Fitting a nanobody to an HPr family phosphocarrier protein

The chemical problem at this site is a mixed surface. Short stretches of helix carry oily side chains that a binder can cover, while the neighbouring loops present charges and backbone groups that need a partner if water is taken away. Our target is an HPr family phosphocarrier protein from a Planctomycetota bacterium, and our binder is a nanobody. Every structure and binding outcome here is computed from modelled interfaces, and none is measured.

The target sequence: MSEEVQAEVVLKNKYGLHARPATLIAQTAKPFRSTISLEKDGTRVDAKSIFGMLTLAAESGSRLIITARGEDASEAVARLSEVIESFDVDD

The starting nanobody: QVQLVETGGGSVQAGDSLTLSCAASERISSADAIGWYRQVPGKEREPVAALIIDSGLTNYADSVEGRFTISRDNAKNTMYLRMSSLKPEDTAVYYCAAFYPYSPKEQYLYWGQGTQVTVSS

We number sequentially along each chain, without an antibody numbering scheme. At the start, binder Tyr37, Ala50 and Ala97 meet the target's helical Phe51. Binder Phe99 touches target His18 and Leu54, while binder Asp32 and Asn59 hydrogen-bond to the target backbone at Ala19 and Ile50, respectively. All swaps are in the binder, and each design is made from and compared with the best so far, which we call the reference.

1. With aspartate 32 to serine, in CDR1, the predicted affinity falls. Asp32 rests against target Ala19 and bonds to its backbone, whereas serine makes no lasting contact. Binder Ile52 also lets go of that alanine. Serine is probably too short to hold this part of the interface, and the starting design remains the reference.

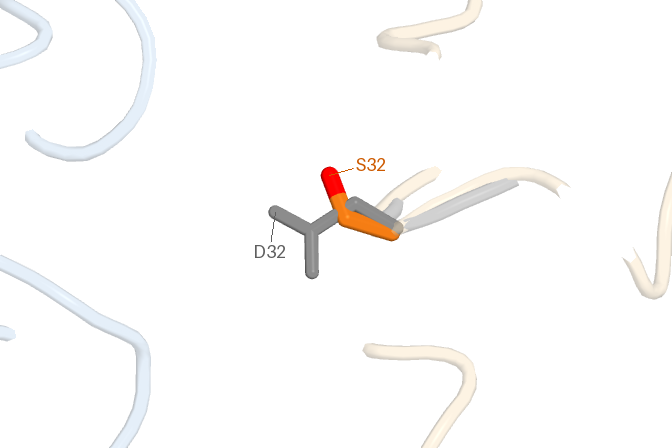
Aspartate 32 to serine, with the old binder laid onto the new pose; old side chains are gray, new ones orange and target residues blue, though none is close enough to draw here. These views use one predicted model apiece and draw its polar contacts as dashes; the text counts only contacts that most of the models share.

2. The binder is altered by glycine 35 to asparagine in CDR1 and tyrosine 108 to glutamate in CDR3. Its predicted grip is greatly loosened. Gly35 grazes target Phe51 and Tyr108 leans on target Glu59, but the variant cannot be placed reliably. Crowding of the phenylalanine and repulsion between the glutamates are both plausible, and we keep neither swap.

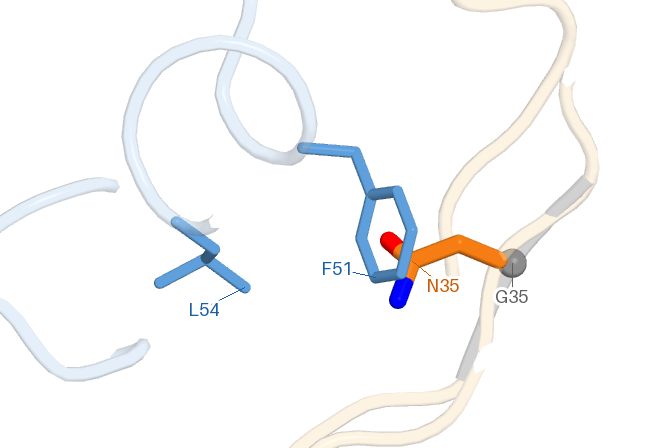
Glycine 35 to asparagine, laid onto the earlier design's pose, with target Phe51 and Leu54.

3. For phenylalanine 99 to methionine and tyrosine 102 to phenylalanine, both in CDR3, the affinity forecast is down. Methionine keeps target Leu54 but loses His18. Without its hydroxyl, residue 102 cannot hydrogen-bond to target His18, and it drifts from both that residue and Tyr15. Binder Asp32 releases target Ala19 too. Either swap could be responsible, and the reference stands.

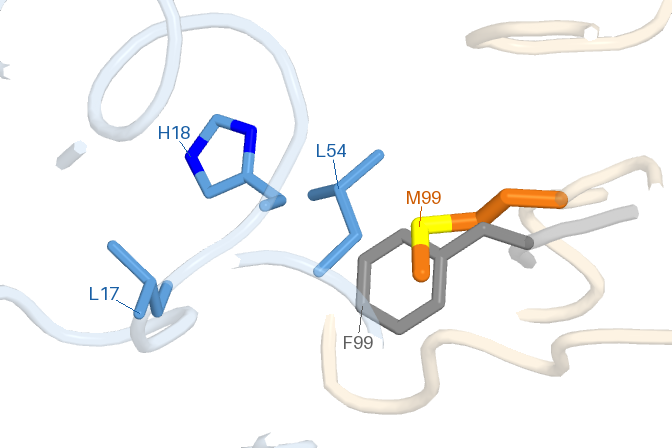
Phenylalanine 99 to methionine, with target Leu17, His18 and Leu54.

4. Next come aspartate 32 to isoleucine and tyrosine 108 to arginine, with an unfavorable predicted effect on binding. Isoleucine cannot supply aspartate's hydrogen bond and only brushes target Ala19. Arginine might seem a natural partner for target Glu59, yet it loses the tyrosine's contact there and settles on nothing else. The pose shifts, and we drop both swaps.

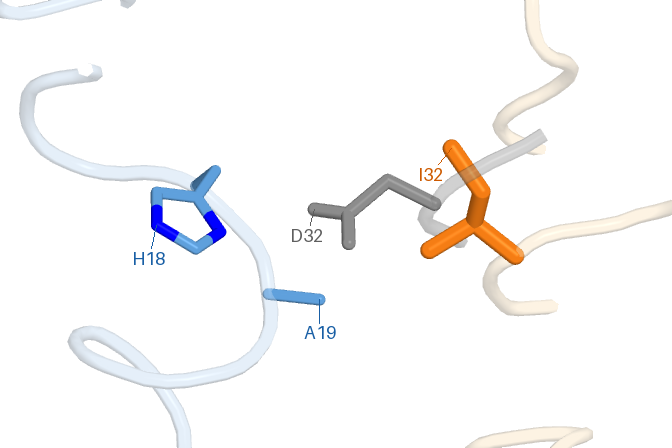
Aspartate 32 to isoleucine, with target His18 and Ala19.

5. With isoleucine 52 to valine in CDR2 and glutamine 107 to arginine in CDR3, the predicted affinity rises. The smaller valine keeps target Ala19 and adds Ile50. Glutamine has no stable partner, but the longer arginine hydrogen-bonds to the backbone of target Tyr15. Binder Leu57 now meets target Thr23, and binder Asn59 bonds to the backbone of target Lys48. These gains seem to outweigh binder Pro101 and Tyr102 losing their hold on the target loop. The swaps share the credit, and this becomes the reference.

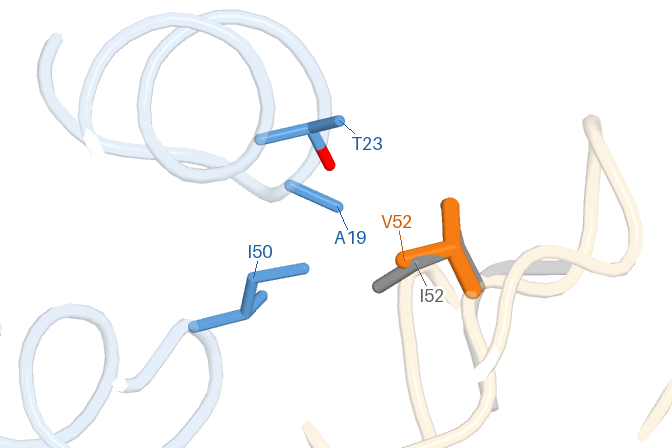
Isoleucine 52 to valine, with target Ala19, Thr23 and Ile50.

6. We alter the binder by alanine 33 to methionine in CDR1 and lysine 105 to phenylalanine in CDR3. The modelled grip weakens sharply. Ala33 sits against target Phe51, while Lys105 has no regular partner. No dependable pose emerges, so crowding by methionine is only a guess. Both swaps are discarded.

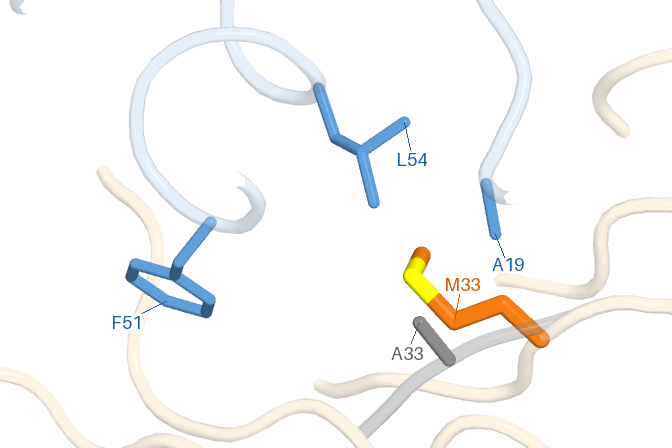
Alanine 33 to methionine, with target Ala19, Phe51 and Leu54.

7. For aspartate 32 to valine and, in CDR2, alanine 50 to aspartate, predicted affinity is far down. Valine touches target Ala19 without the hydrogen bond. Asp50 bonds to target Ser49, but puts a charge against target Ile50 and Phe51, where alanine offered the ring a methyl group. Binder Asn59 also loses its bond to the target's Ile50 backbone. Burying a carboxylate probably adds to the cost of losing Asp32, and the reference stays.

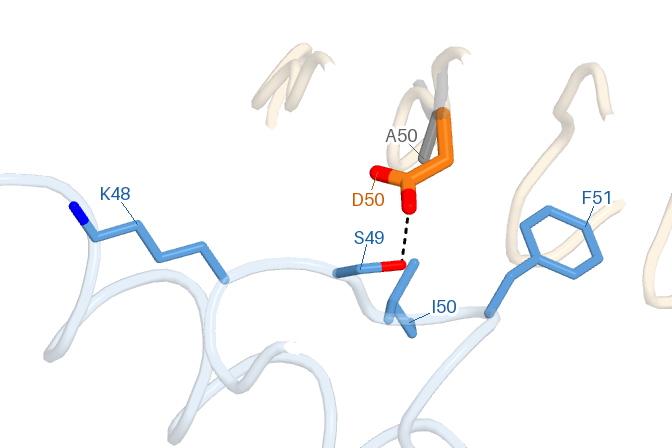
Alanine 50 to aspartate, with the old binder laid onto the new pose and target Lys48, Ser49, Ile50 and Phe51 shown.

8. Phenylalanine 99 to leucine, on its own, is predicted to be strongly unfavorable for binding. Leucine retains target Leu54 but not His18, and binder Asp32 comes away from target Ala19. An oily side chain is evidently not enough, perhaps because the broad, flat ring helps seat the neighbouring CDR1. We keep phenylalanine.

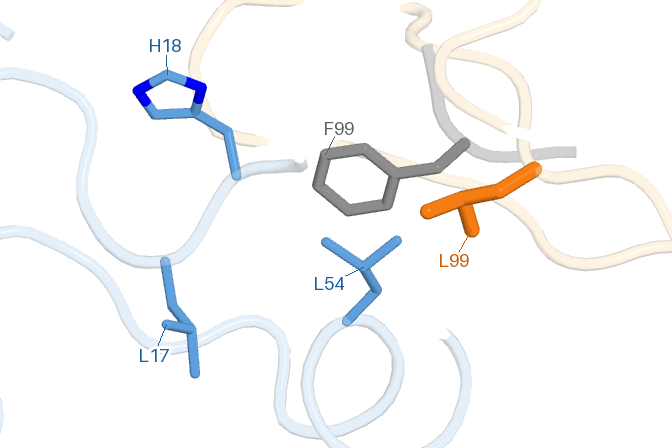
Phenylalanine 99 to leucine, with target Leu17, His18 and Leu54.

9. With phenylalanine 99 to leucine and proline 104 to glycine, also in CDR3, the computed affinity falls steeply. Leucine now touches target Phe51 and Leu54, but His18 and the bond from binder Asp32 are again lost. Glycine gives up proline's contacts with target Lys14 and Tyr15. The added flexibility offers no rescue, and neither swap stays.

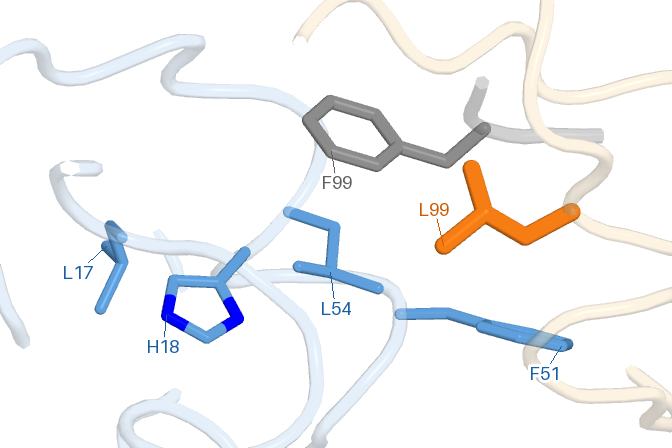
Phenylalanine 99 to leucine, with target Leu17, His18, Phe51 and Leu54.

10. The binder is altered by phenylalanine 99 to isoleucine, and its predicted grip becomes much looser. Isoleucine meets target Phe51, Leu54 and Thr55 on the helix, but leaves His18, and binder Asp32 again detaches. Extra helix contact apparently cannot replace the ring's support, so the reference holds.

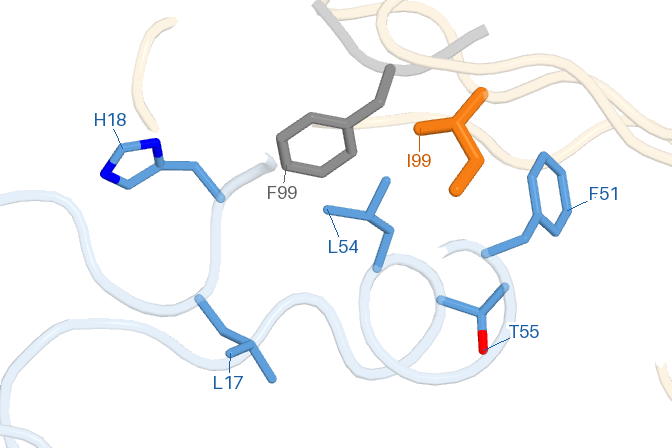
Phenylalanine 99 to isoleucine, with target Leu17, His18, Phe51, Leu54 and Thr55.

11. For glycine 35 to isoleucine with phenylalanine 99 to leucine, the affinity forecast is sharply down. There is no trustworthy pose to inspect. Bulk at position 35 may obstruct target Phe51, which glycine just skims, but the leucine is already costly alone. We keep neither.

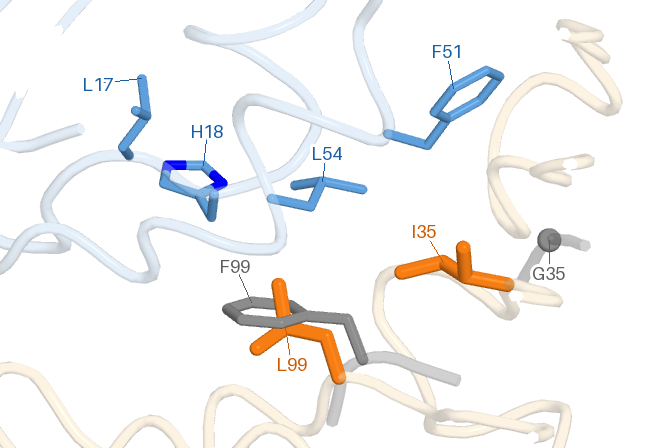
Phenylalanine 99 to leucine and glycine 35 to isoleucine, with target Leu17, His18, Phe51 and Leu54.

12. Now take aspartate 32 to glutamate and, in CDR3, leucine 109 to tryptophan, whose predicted effect is unfavorable. Glutamate keeps the backbone bond to target Ala19 and also reaches His18. Tryptophan adds target Leu54 to leucine's contacts with Phe51 and Thr55. Binder Val52, however, loses target Ala19. The larger side chains may disturb the fit, though the contacts alone hardly explain the result. The reference is unchanged.

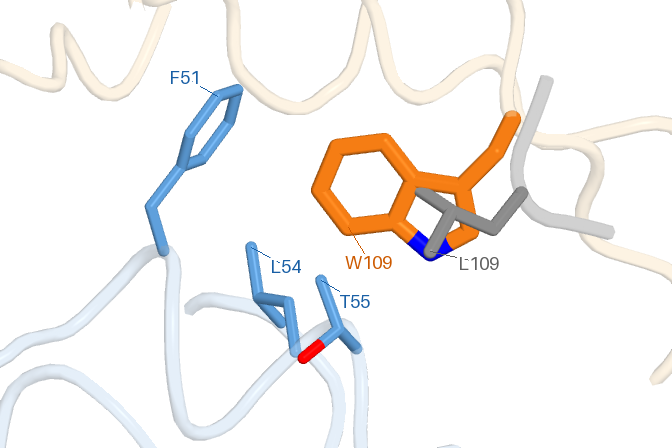
Leucine 109 to tryptophan, with target Phe51, Leu54 and Thr55.

13. With leucine 57 to isoleucine, in CDR2, the predicted affinity rises. Both isomers lie against the target's helical Thr23, while target His18 passes from binder Phe99 to binder Arg107. Branching nearer the backbone may suit this spot, but the contacts give no clear reason. This design is the new reference.

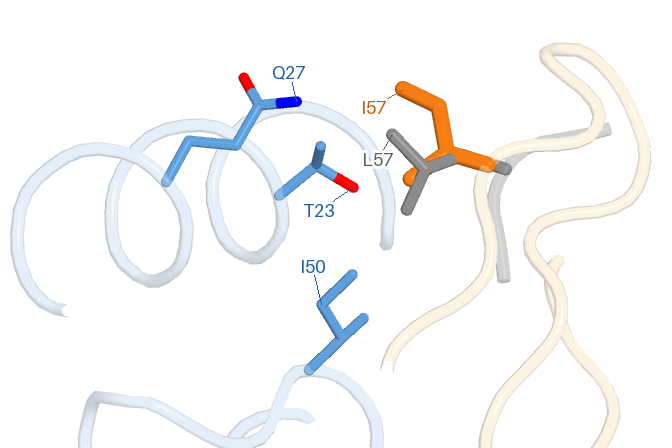
Leucine 57 to isoleucine, with target Thr23, Gln27 and Ile50.

14. We alter the binder by serine 55 to threonine in CDR2 and leucine 109 to valine. Its modelled grip tightens. Binder position 55 stays clear of the target either way, while valine keeps target Phe51 and releases Thr55. Binder Phe99 regains target His18, and binder Arg107 leaves it to bond with the backbone of target Ala58 and lie along Glu59. The smaller valine may let CDR3 settle, though neither swap is tested alone. Both enter the reference.

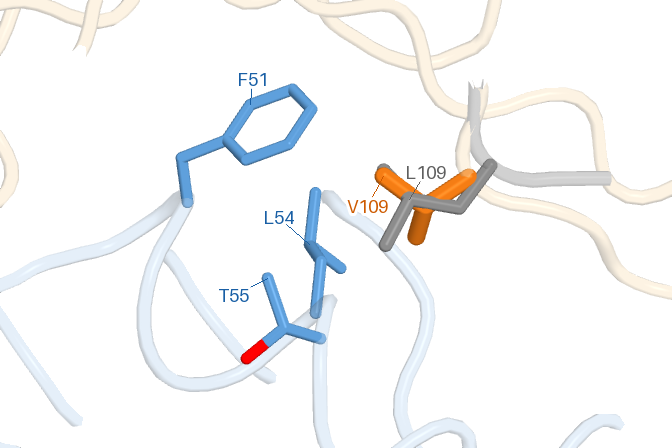
Leucine 109 to valine, with target Phe51, Leu54 and Thr55.

15. For aspartate 32 to glutamate and, in CDR2, aspartate 54 to serine, predicted affinity is down. Glutamate preserves the bond to target Ala19, and binder position 54 engages nothing before or after. Binder Val52 loses target Ala19, as in design 12, hinting that glutamate is too long. Binder Phe99 also loses target His18, and binder Arg107 its bond to target Ala58. We retain both aspartates.

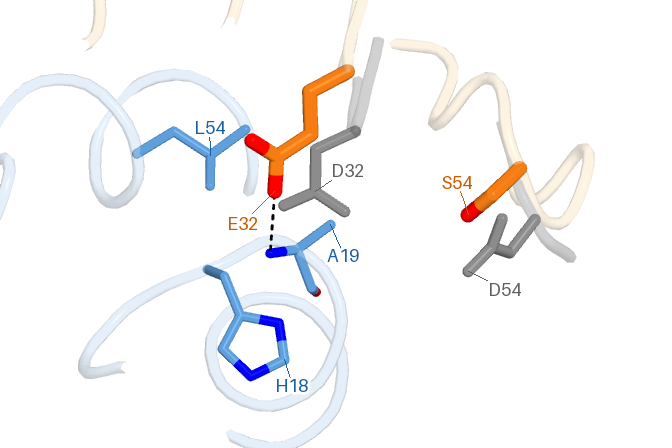
Aspartate 32 to glutamate and aspartate 54 to serine, with target His18, Ala19 and Leu54.

16. Alanine 98 to tryptophan, in CDR3, is predicted to be unfavorable for binding. Alanine lies at the fringe of target Phe51, and tryptophan finds no consistent partner. Binder Ala33, Tyr37 and Pro47 lose contacts with target Phe51, Gly52 and Ser49, respectively. The bulk probably unsettles its neighbours, and we leave it out.

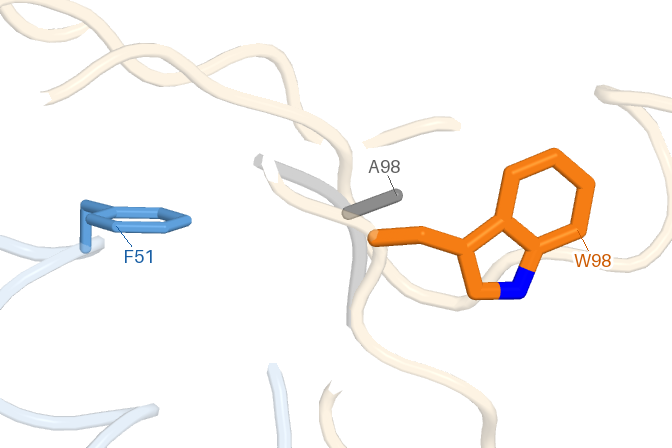
Alanine 98 to tryptophan, with target Phe51.

The best overall is design 14, which carries Val52, Thr55, Ile57, Arg107 and Val109. It is predicted to bind far better than the start, with a confidently modelled interface.

Its sequence: QVQLVETGGGSVQAGDSLTLSCAASERISSADAIGWYRQVPGKEREPVAALVIDTGITNYADSVEGRFTISRDNAKNTMYLRMSSLKPEDTAVYYCAAFYPYSPKERYVYWGQGTQVTVSS

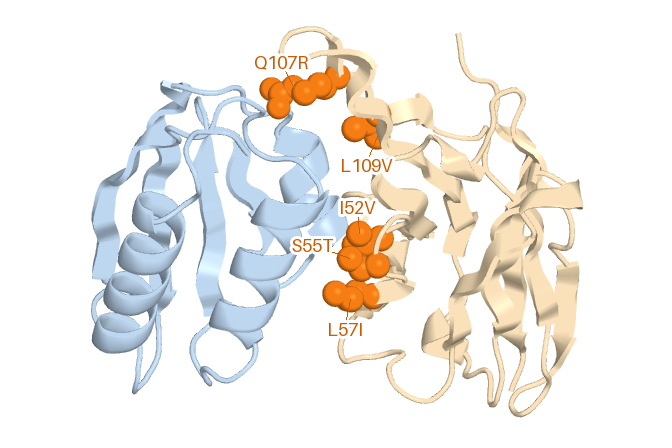
The whole final complex, with the target pale blue, the binder pale orange and side chains that differ from the start as orange spheres.

So what does this target want? The predictions favor enclosing its Phe51 with compact residues at binder positions 33, 35, 50, 97 and 109, alongside the rings of binder Tyr37 and Phe99. That phenylalanine, which also spans target His18 and Leu54, outperforms every replacement tried. Branched hydrophobic residues suit the helix surface, with binder Val52 against target Ala19 and Ile50, and binder Ile57 against target Thr23.

Around this core, the predictions favor hydrogen bonds to the target's backbone: binder Asp32 to Ala19, binder Tyr37 to Gly52, binder Asn59 to Lys48 and Ile50, and the long binder Arg107 to Tyr15, Ala57 and Ala58. They argue against replacing Asp32, losing the ring at position 99, or putting bulk or charge beside target Phe51, although much of that last warning rests on paired swaps.